Changing a minibinder against a DUF4442 domain-containing protein

The binder covered a mostly helical surface of a DUF4442 domain-containing protein from a Myxococcales bacterium, where hydrophobic side chains lay among arginines, histidines and a lysine. The structures and outcomes here are a model's predictions, and none was verified by experiment.

Target sequence: MSLFGLKFEANGERLMTLWNKAQSIPGGRHLFSHVAGRMAPYTGTIKALVEALSPGYARLSMADRKAIRNHLQSVHAVALVNFIEKTTGMAMVSQFPVGMRGIVTHIEVEFVKKARGRLSAECHAPKIKPASKEQYVVCTDVTDQEGTIVAHGRATWLVGLV

Starting binder, 68 residues in three helices: MPYEDMTPEEREEERRKAFSMFEILLDVLEEYPGASGRELWEIIKRKLEETGHPLYQEFLELEERVRQ

Structure prediction before any mutation:
Amino acid sequence: MSLFGLKFEANGERLMTLWNKAQSIPGGRHLFSHVAGRMAPYTGTIKALVEALSPGYARLSMADRKAIRNHLQSVHAVALVNFIEKTTGMAMVSQFPVGMRGIVTHIEVEFVKKARGRLSAECHAPKIKPASKEQYVVCTDVTDQEGTIVAHGRATWLVGLV
Amino acid sequence: MPYEDMTPEEREEERRKAFSMFEILLDVLEEYPGASGRELWEIIKRKLEETGHPLYQEFLELEERVRQ
Repeated sequence: MSLFGLKFEANGERLMTLWNKAQSIPGGRHLFSHVAGRMAPYTGTIKALVEALSPGYARLSMADRKAIRNHLQSVHAVALVNFIEKTTGMAMVSQFPVGMRGIVTHIEVEFVKKARGRLSAECHAPKIKPASKEQYVVCTDVTDQEGTIVAHGRATWLVGLV
Repeated sequence: MPYEDMTPEEREEERRKAFSMFEILLDVLEEYPGASGRELWEIIKRKLEETGHPLYQEFLELEERVRQ
């Protein structure tokens, strides 16, 4: 007698199902990216676009919007950290089985070059183990439109069954 | 409202809105396998409107941006 509304199951299979089906819609990547951004509202403020997604892999882009620039007209360091967290998170969550959850416990970022223009990040997450609570170091580089690295990111994800 | 200003209860409510939209999208995409992408977009929009979904206005704003 306690079921109200939609059940939430944060698992990679459901996320991948939505992603794959959304590819049949013009603008489906934007629709997917909007919903995914709303599921984690803080990280959604950068309005990242998911360009490609498969279990353990994600590629995202982020427009250089005035709202996320610093006073020197470069993309703000906090926006880059947010982008790294989102990119590593999409790669990790896309491989999660039912009942698995993860949180970021540590982020290290090395800022290499002033970040301007549309930015990209690609992440190949480590394969998670199915049965235990474990930490994973997940890396991604942020690149500009010339392919030059503007930041190196390293996120530690604590992952486990609940 | 900025996320860091939300109570835990407000944060959970925002997550529920997003996940309910996620479920609606999946349901429509599974229910209409032969529909064109344009038809699916319109069906989703209508479903959000019919249910009074709290993210309906955000969907309309997204639609406008995607159409450009």

Each variant was compared with the parent sequence, meaning the best design up to that point. Residues belong to the binder unless marked as the target's.

1. With E23L and L62H in place, the binder was predicted to fall far short of the parent sequence. E23 in helix 1 had formed a salt bridge with target R14, and L62 in helix 3 had packed against target H30, L31 and H34. The variant could not be placed reliably. Losing the charge pair or making a hydrophobic contact more polar could each have contributed.

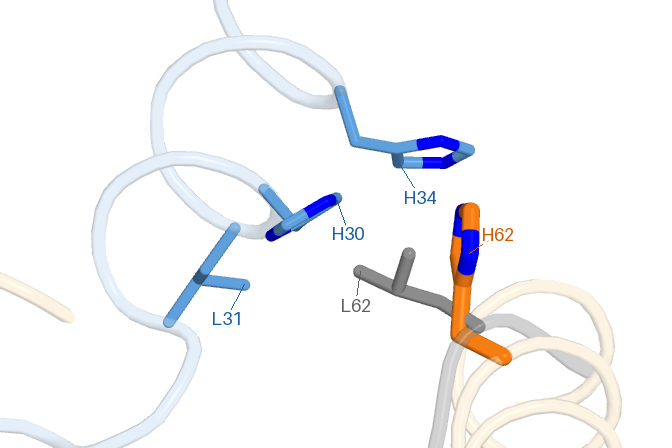
L62H laid onto the earlier design's pose, with the old side chain gray, the new one orange, and target H30, L31 and H34 blue. Dashes in these pictures mark polar contacts in a single prediction; the description keeps to bonds found in a majority of the models.

2. Honestly, the E23N and L29V mutant looked like an improvement in the model, and it became the parent sequence. N23 gave up the salt bridge to target R14 and rested against target F8. Further along helix 1, the shorter V29 kept target K21 and traded target I25 for L18. Neither change could be credited alone, but the salt bridge was apparently dispensable.

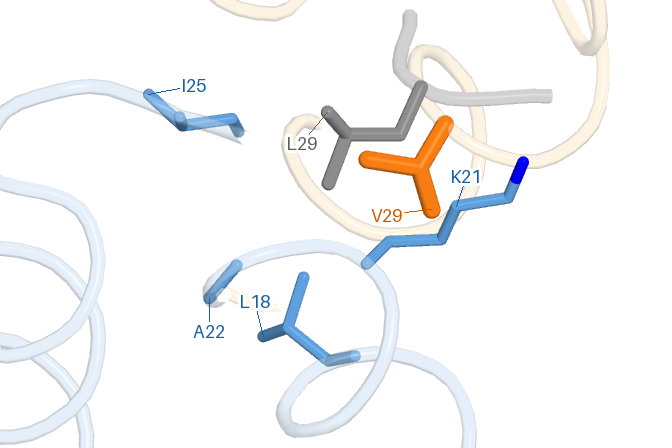
L29V beside target L18, K21, A22 and I25.

3. F22L and P33E on the binder: predicted binding sharply down, with no dependable pose. F22 had sat among target L15, L18, V35 and M39, a hydrophobic patch that leucine would probably fill less well. P33, in the following loop, had made a backbone hydrogen bond to target K21, and replacing proline may have loosened that loop.

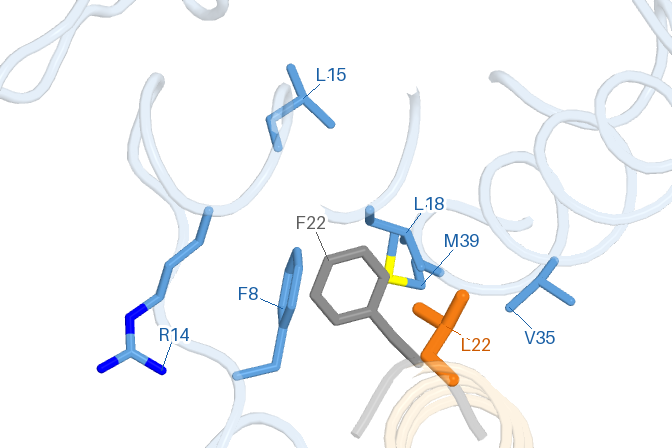
F22L among target F8, R14, L15, L18, V35 and M39.

4. Carrying F19L and N23S, the binder did far worse than the parent sequence in the prediction. F19 had lain against target F8 and M39, with N23 also touching target F8. Both replacements were smaller, so this edge of helix 1 may have lost coverage, though the modelled complex was too uncertain to tell.

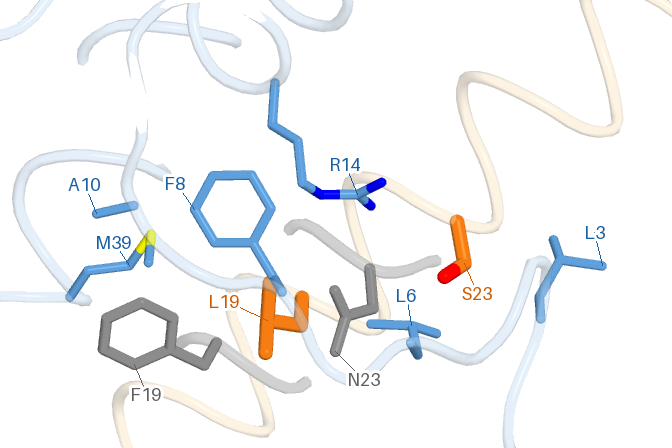
F19L and N23S near target L3, L6, F8, R14 and M39.

5. The E63R mutant looked like a step forward in the model and became the new parent sequence. Neither side chain at this helix 3 position held a steady target contact. In helix 2, however, W41 left target I25, packed against target G27 and hydrogen-bonded to the backbone of target P26, while L40 picked up target K21. V29 lost target L18. The charge reversal may have helped indirectly, by shifting how the helices settled.

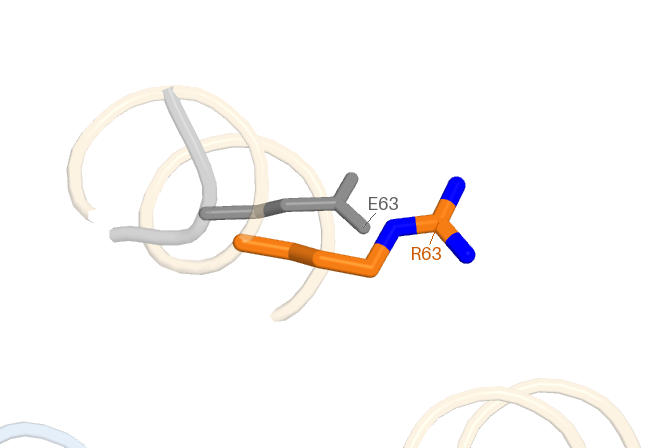
E63R, with no target residue close enough to be drawn.

6. Y3H and A18Y on the binder: computed binding far below the parent sequence. Y3, in the opening loop, had touched target P41, and A18 in helix 1 had fitted against target R38 and M39. No trustworthy pose emerged. Tyrosine may have been too bulky for alanine's place, although Y3H could have shared the blame.

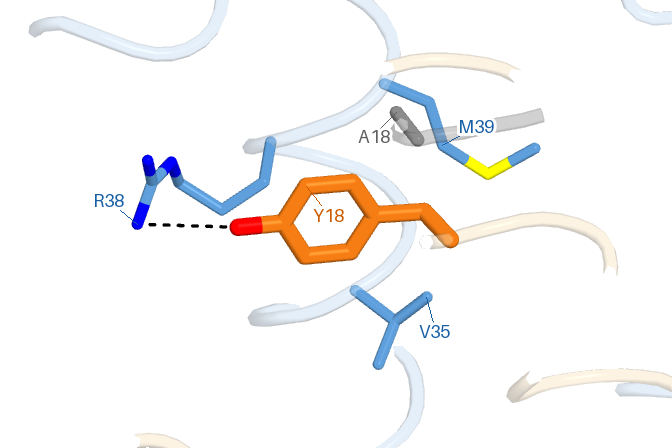
A18Y beside target V35, R38 and M39.

7. With R15N in place, the binder was predicted to underperform the parent sequence badly, and its position became uncertain. R15 in helix 1 had only grazed target M39 and P41, too little to explain the loss. Asparagine drops the charge and favors helices less, so the binder's own structure may have been affected.

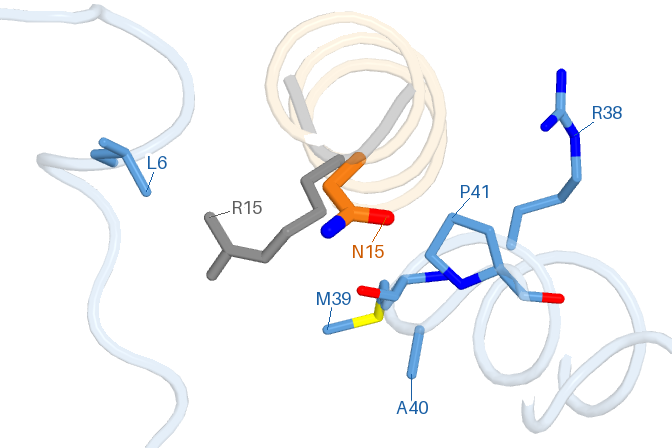
R15N laid onto the earlier design's pose, near target L6, R38, M39 and P41.

8. The M21L and G37A mutant looked like a big step backward in the model, which could not settle on a pose. M21 had leaned on target V35, and G37 in helix 2 had just brushed target I25. Branched leucine might have fitted worse than flexible methionine, or the added methyl at 37 might have crowded a tight spot.

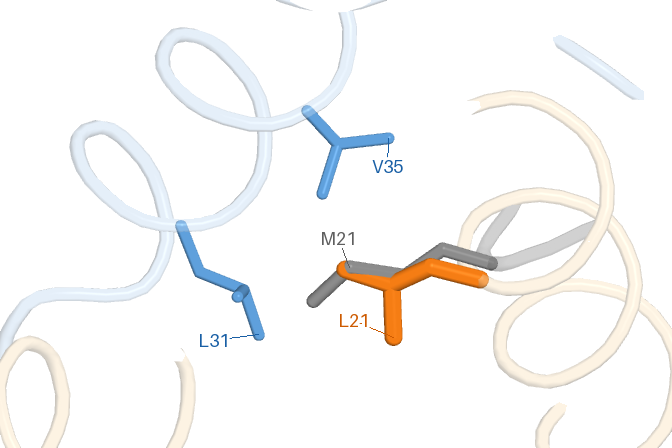
M21L next to target L31 and V35.

9. R15K on the binder: predicted binding steeply down, again without a reliable pose. Lysine kept the positive charge, so charge alone was not enough. With both lysine and asparagine faring poorly, arginine's reach or hydrogen bonding seemed to matter, in a way its faint contacts with target M39 and P41 did not reveal.

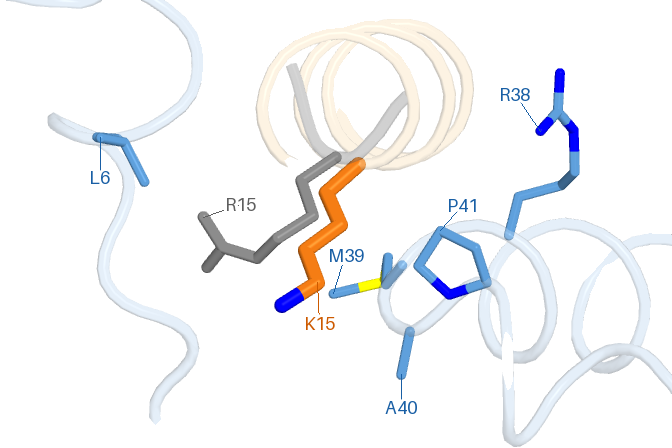
R15K laid onto the earlier design's pose, near target L6, R38, M39 and P41.

10. With Y3R and E30K in place, the binder was predicted to match the parent sequence, which was retained. R3 lost tyrosine's contact with target P41, while K30 in helix 1 packed against target T17, which glutamate had scarcely reached. F19 gained target L6, and N23 lost target F8. These peripheral shifts may have been minor, or may have cancelled out.

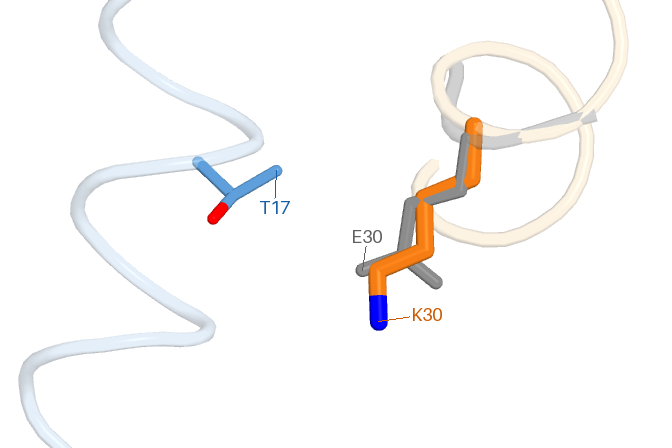
E30K beside target T17.

11. Honestly, the R15N and M21L mutant looked far weaker in the prediction. The variant had no credible pose in which to check the old contacts, R15 with target M39 and P41 and M21 with target V35. R15N had already caused a large drop alone, so this said little about M21L beyond its offering no rescue.

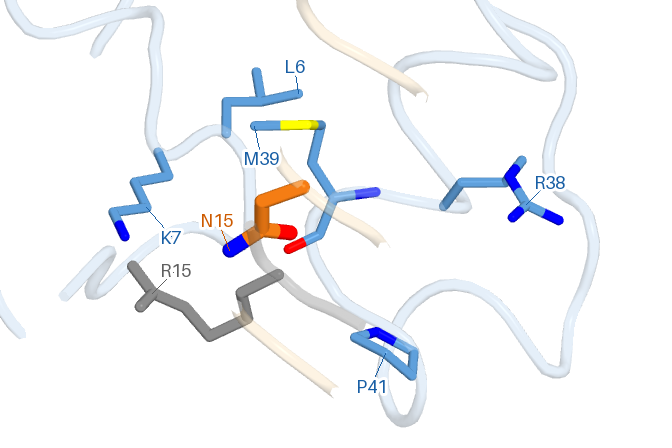
R15N near target L6, K7, R38, M39 and P41.

12. R65A on the binder: modelled binding far down, and placement unreliable. R65 in helix 3 had made no steady contact with the target, so the interface offered no explanation. The arginine might have supported the binder's fold or its charge balance.

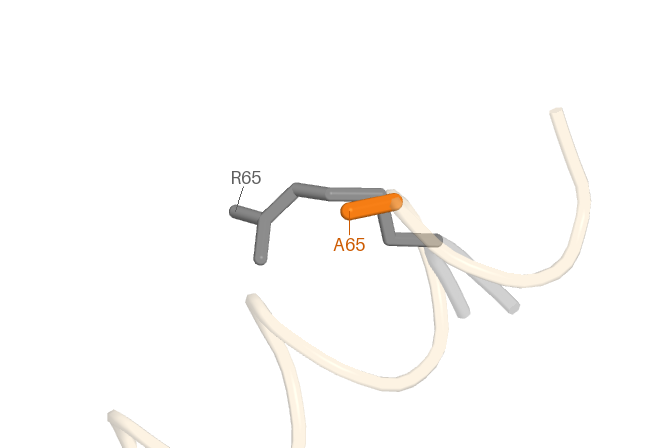
R65A, with no target residue close enough to be drawn.

13. With L55V in place, the binder underperformed the parent sequence in the model. This loop residue still packed against target R38 and added a backbone hydrogen bond to target H34. P33 and F59 gained contacts too, and W41 returned to target I25. But L25 lost target V35, L40 lost target K21, and W41 lost its hydrogen bond to target P26. The shorter side chain seemed to reseat the binder less favorably.

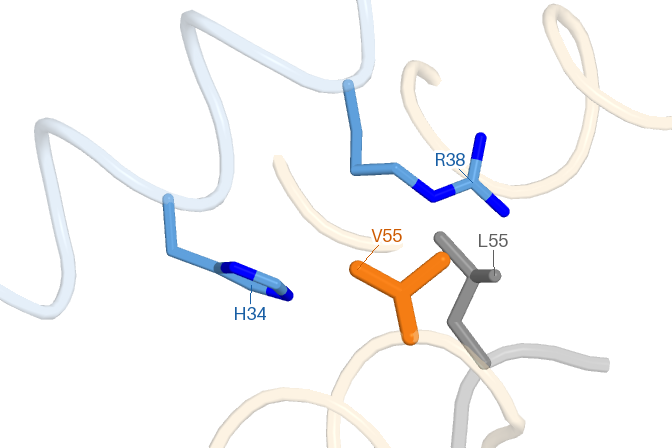
L55V beside target H34 and R38.

14. The R15N and H53N mutant looked like a major setback in the prediction, with no clear pose. H53, in the loop before helix 3, had made no lasting target contact. Losing R15, at the fringe near target M39 and P41, was probably enough, leaving the effect of H53N unknown.

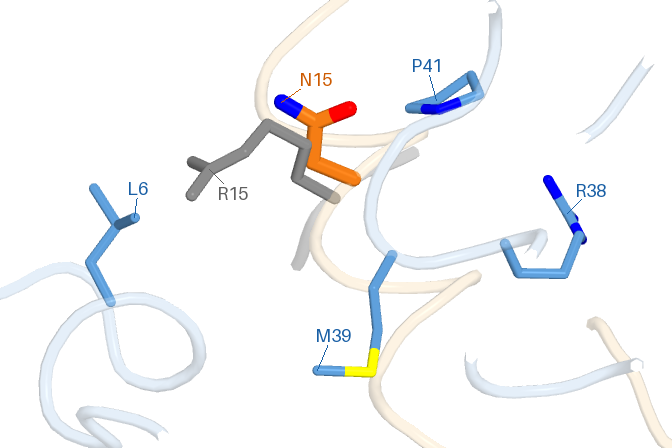
R15N laid onto the earlier design's pose, near target L6, R38, M39 and P41.

15. M1R on the binder: predicted binding flat, so the parent sequence stayed. Neither residue engaged the target steadily, as might be expected at a loose chain end. L62 regained a contact with target H30, to no apparent benefit.

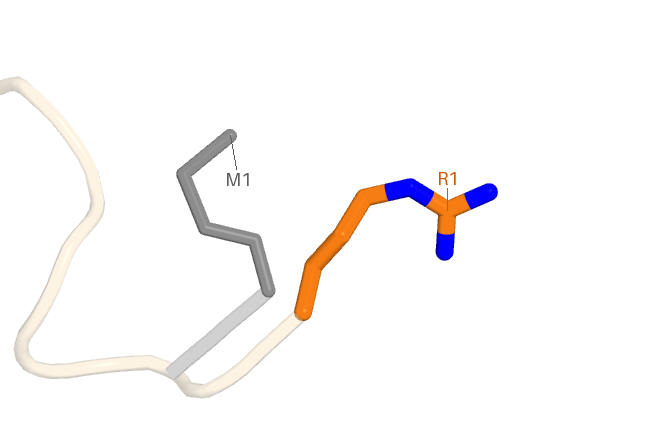
M1R, with no target residue close enough to be drawn.

16. With A35V and E58K in place, the binder was predicted to trail the parent sequence by a wide margin and lacked a convincing pose. E58 in helix 3 had hydrogen-bonded to target H34 and formed a salt bridge with target R38, which lysine would likely repel. Valine might also have disturbed the loop where A35's backbone bonded to target K21.

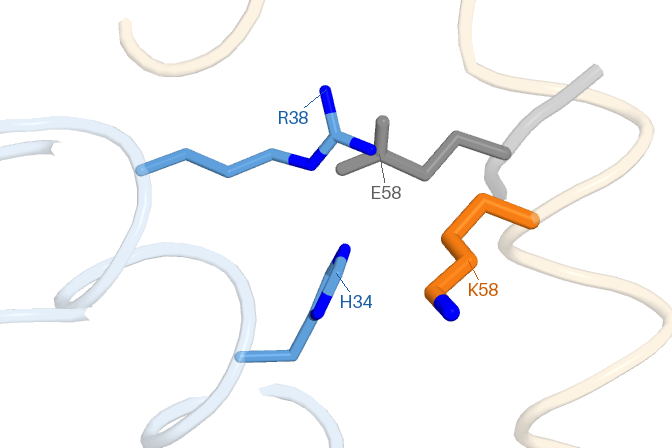
E58K beside target H34 and R38.

17. Honestly, the S20Q and V29F mutant looked like a wash in the model, and it was not kept. Position 20 had no steady target contact either way. F29 reached target L18, A22 and I25 in addition to K21, while L40 lost target K21. There seemed to be room for a ring, but the wider contact brought no net gain.

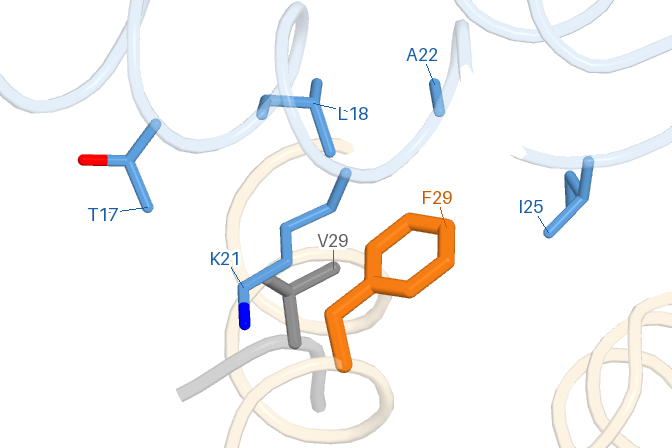
V29F among target T17, L18, K21, A22 and I25.

The best design overall was variant 5, carrying E23N, L29V and E63R. It was predicted to bind far better than the start, with a confidently modelled interface.

Final sequence: MPYEDMTPEEREEERRKAFSMFNILLDVVEEYPGASGRELWEIIKRKLEETGHPLYQEFLELRERVRQ

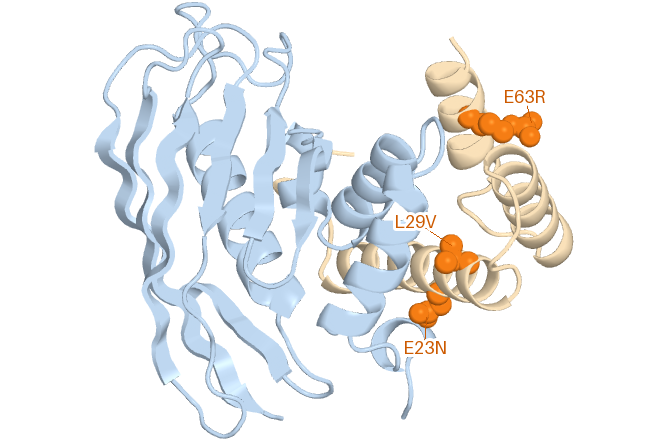
The final complex, with the target pale blue, the binder pale orange, and side chains that differ from the start as orange spheres.

For this target, the predictions favored a hydrophobic face on helix 1: aromatic F19 and F22 and aliphatic M21 and L25 over target F8, L15, L18, L31, V35 and M39, with small A18 against target R38 and M39. L40 and W41 covered the target's K21 to L31 stretch, including the hydrogen bond to its P26 backbone, and F59, L62 and V66 lay along target G27, H30, L31 and H34. Target R38 was met by acidic E14 and E58 and by L55, where leucine beat valine. The preferred design also had neutral N23, V29, and arginines at 15, 63 and 65, although those arginines made little or no target contact.

Positions 1, 3, 20, 29 and 30 appeared to have some latitude. The predictions argued most directly against replacing R15 or R65 and against shortening L55. They also disfavored shrinking F19 or F22, enlarging A18, making L62 polar and making E58 basic, but those changes came only in pairs, so each remains a suspect rather than an established cause.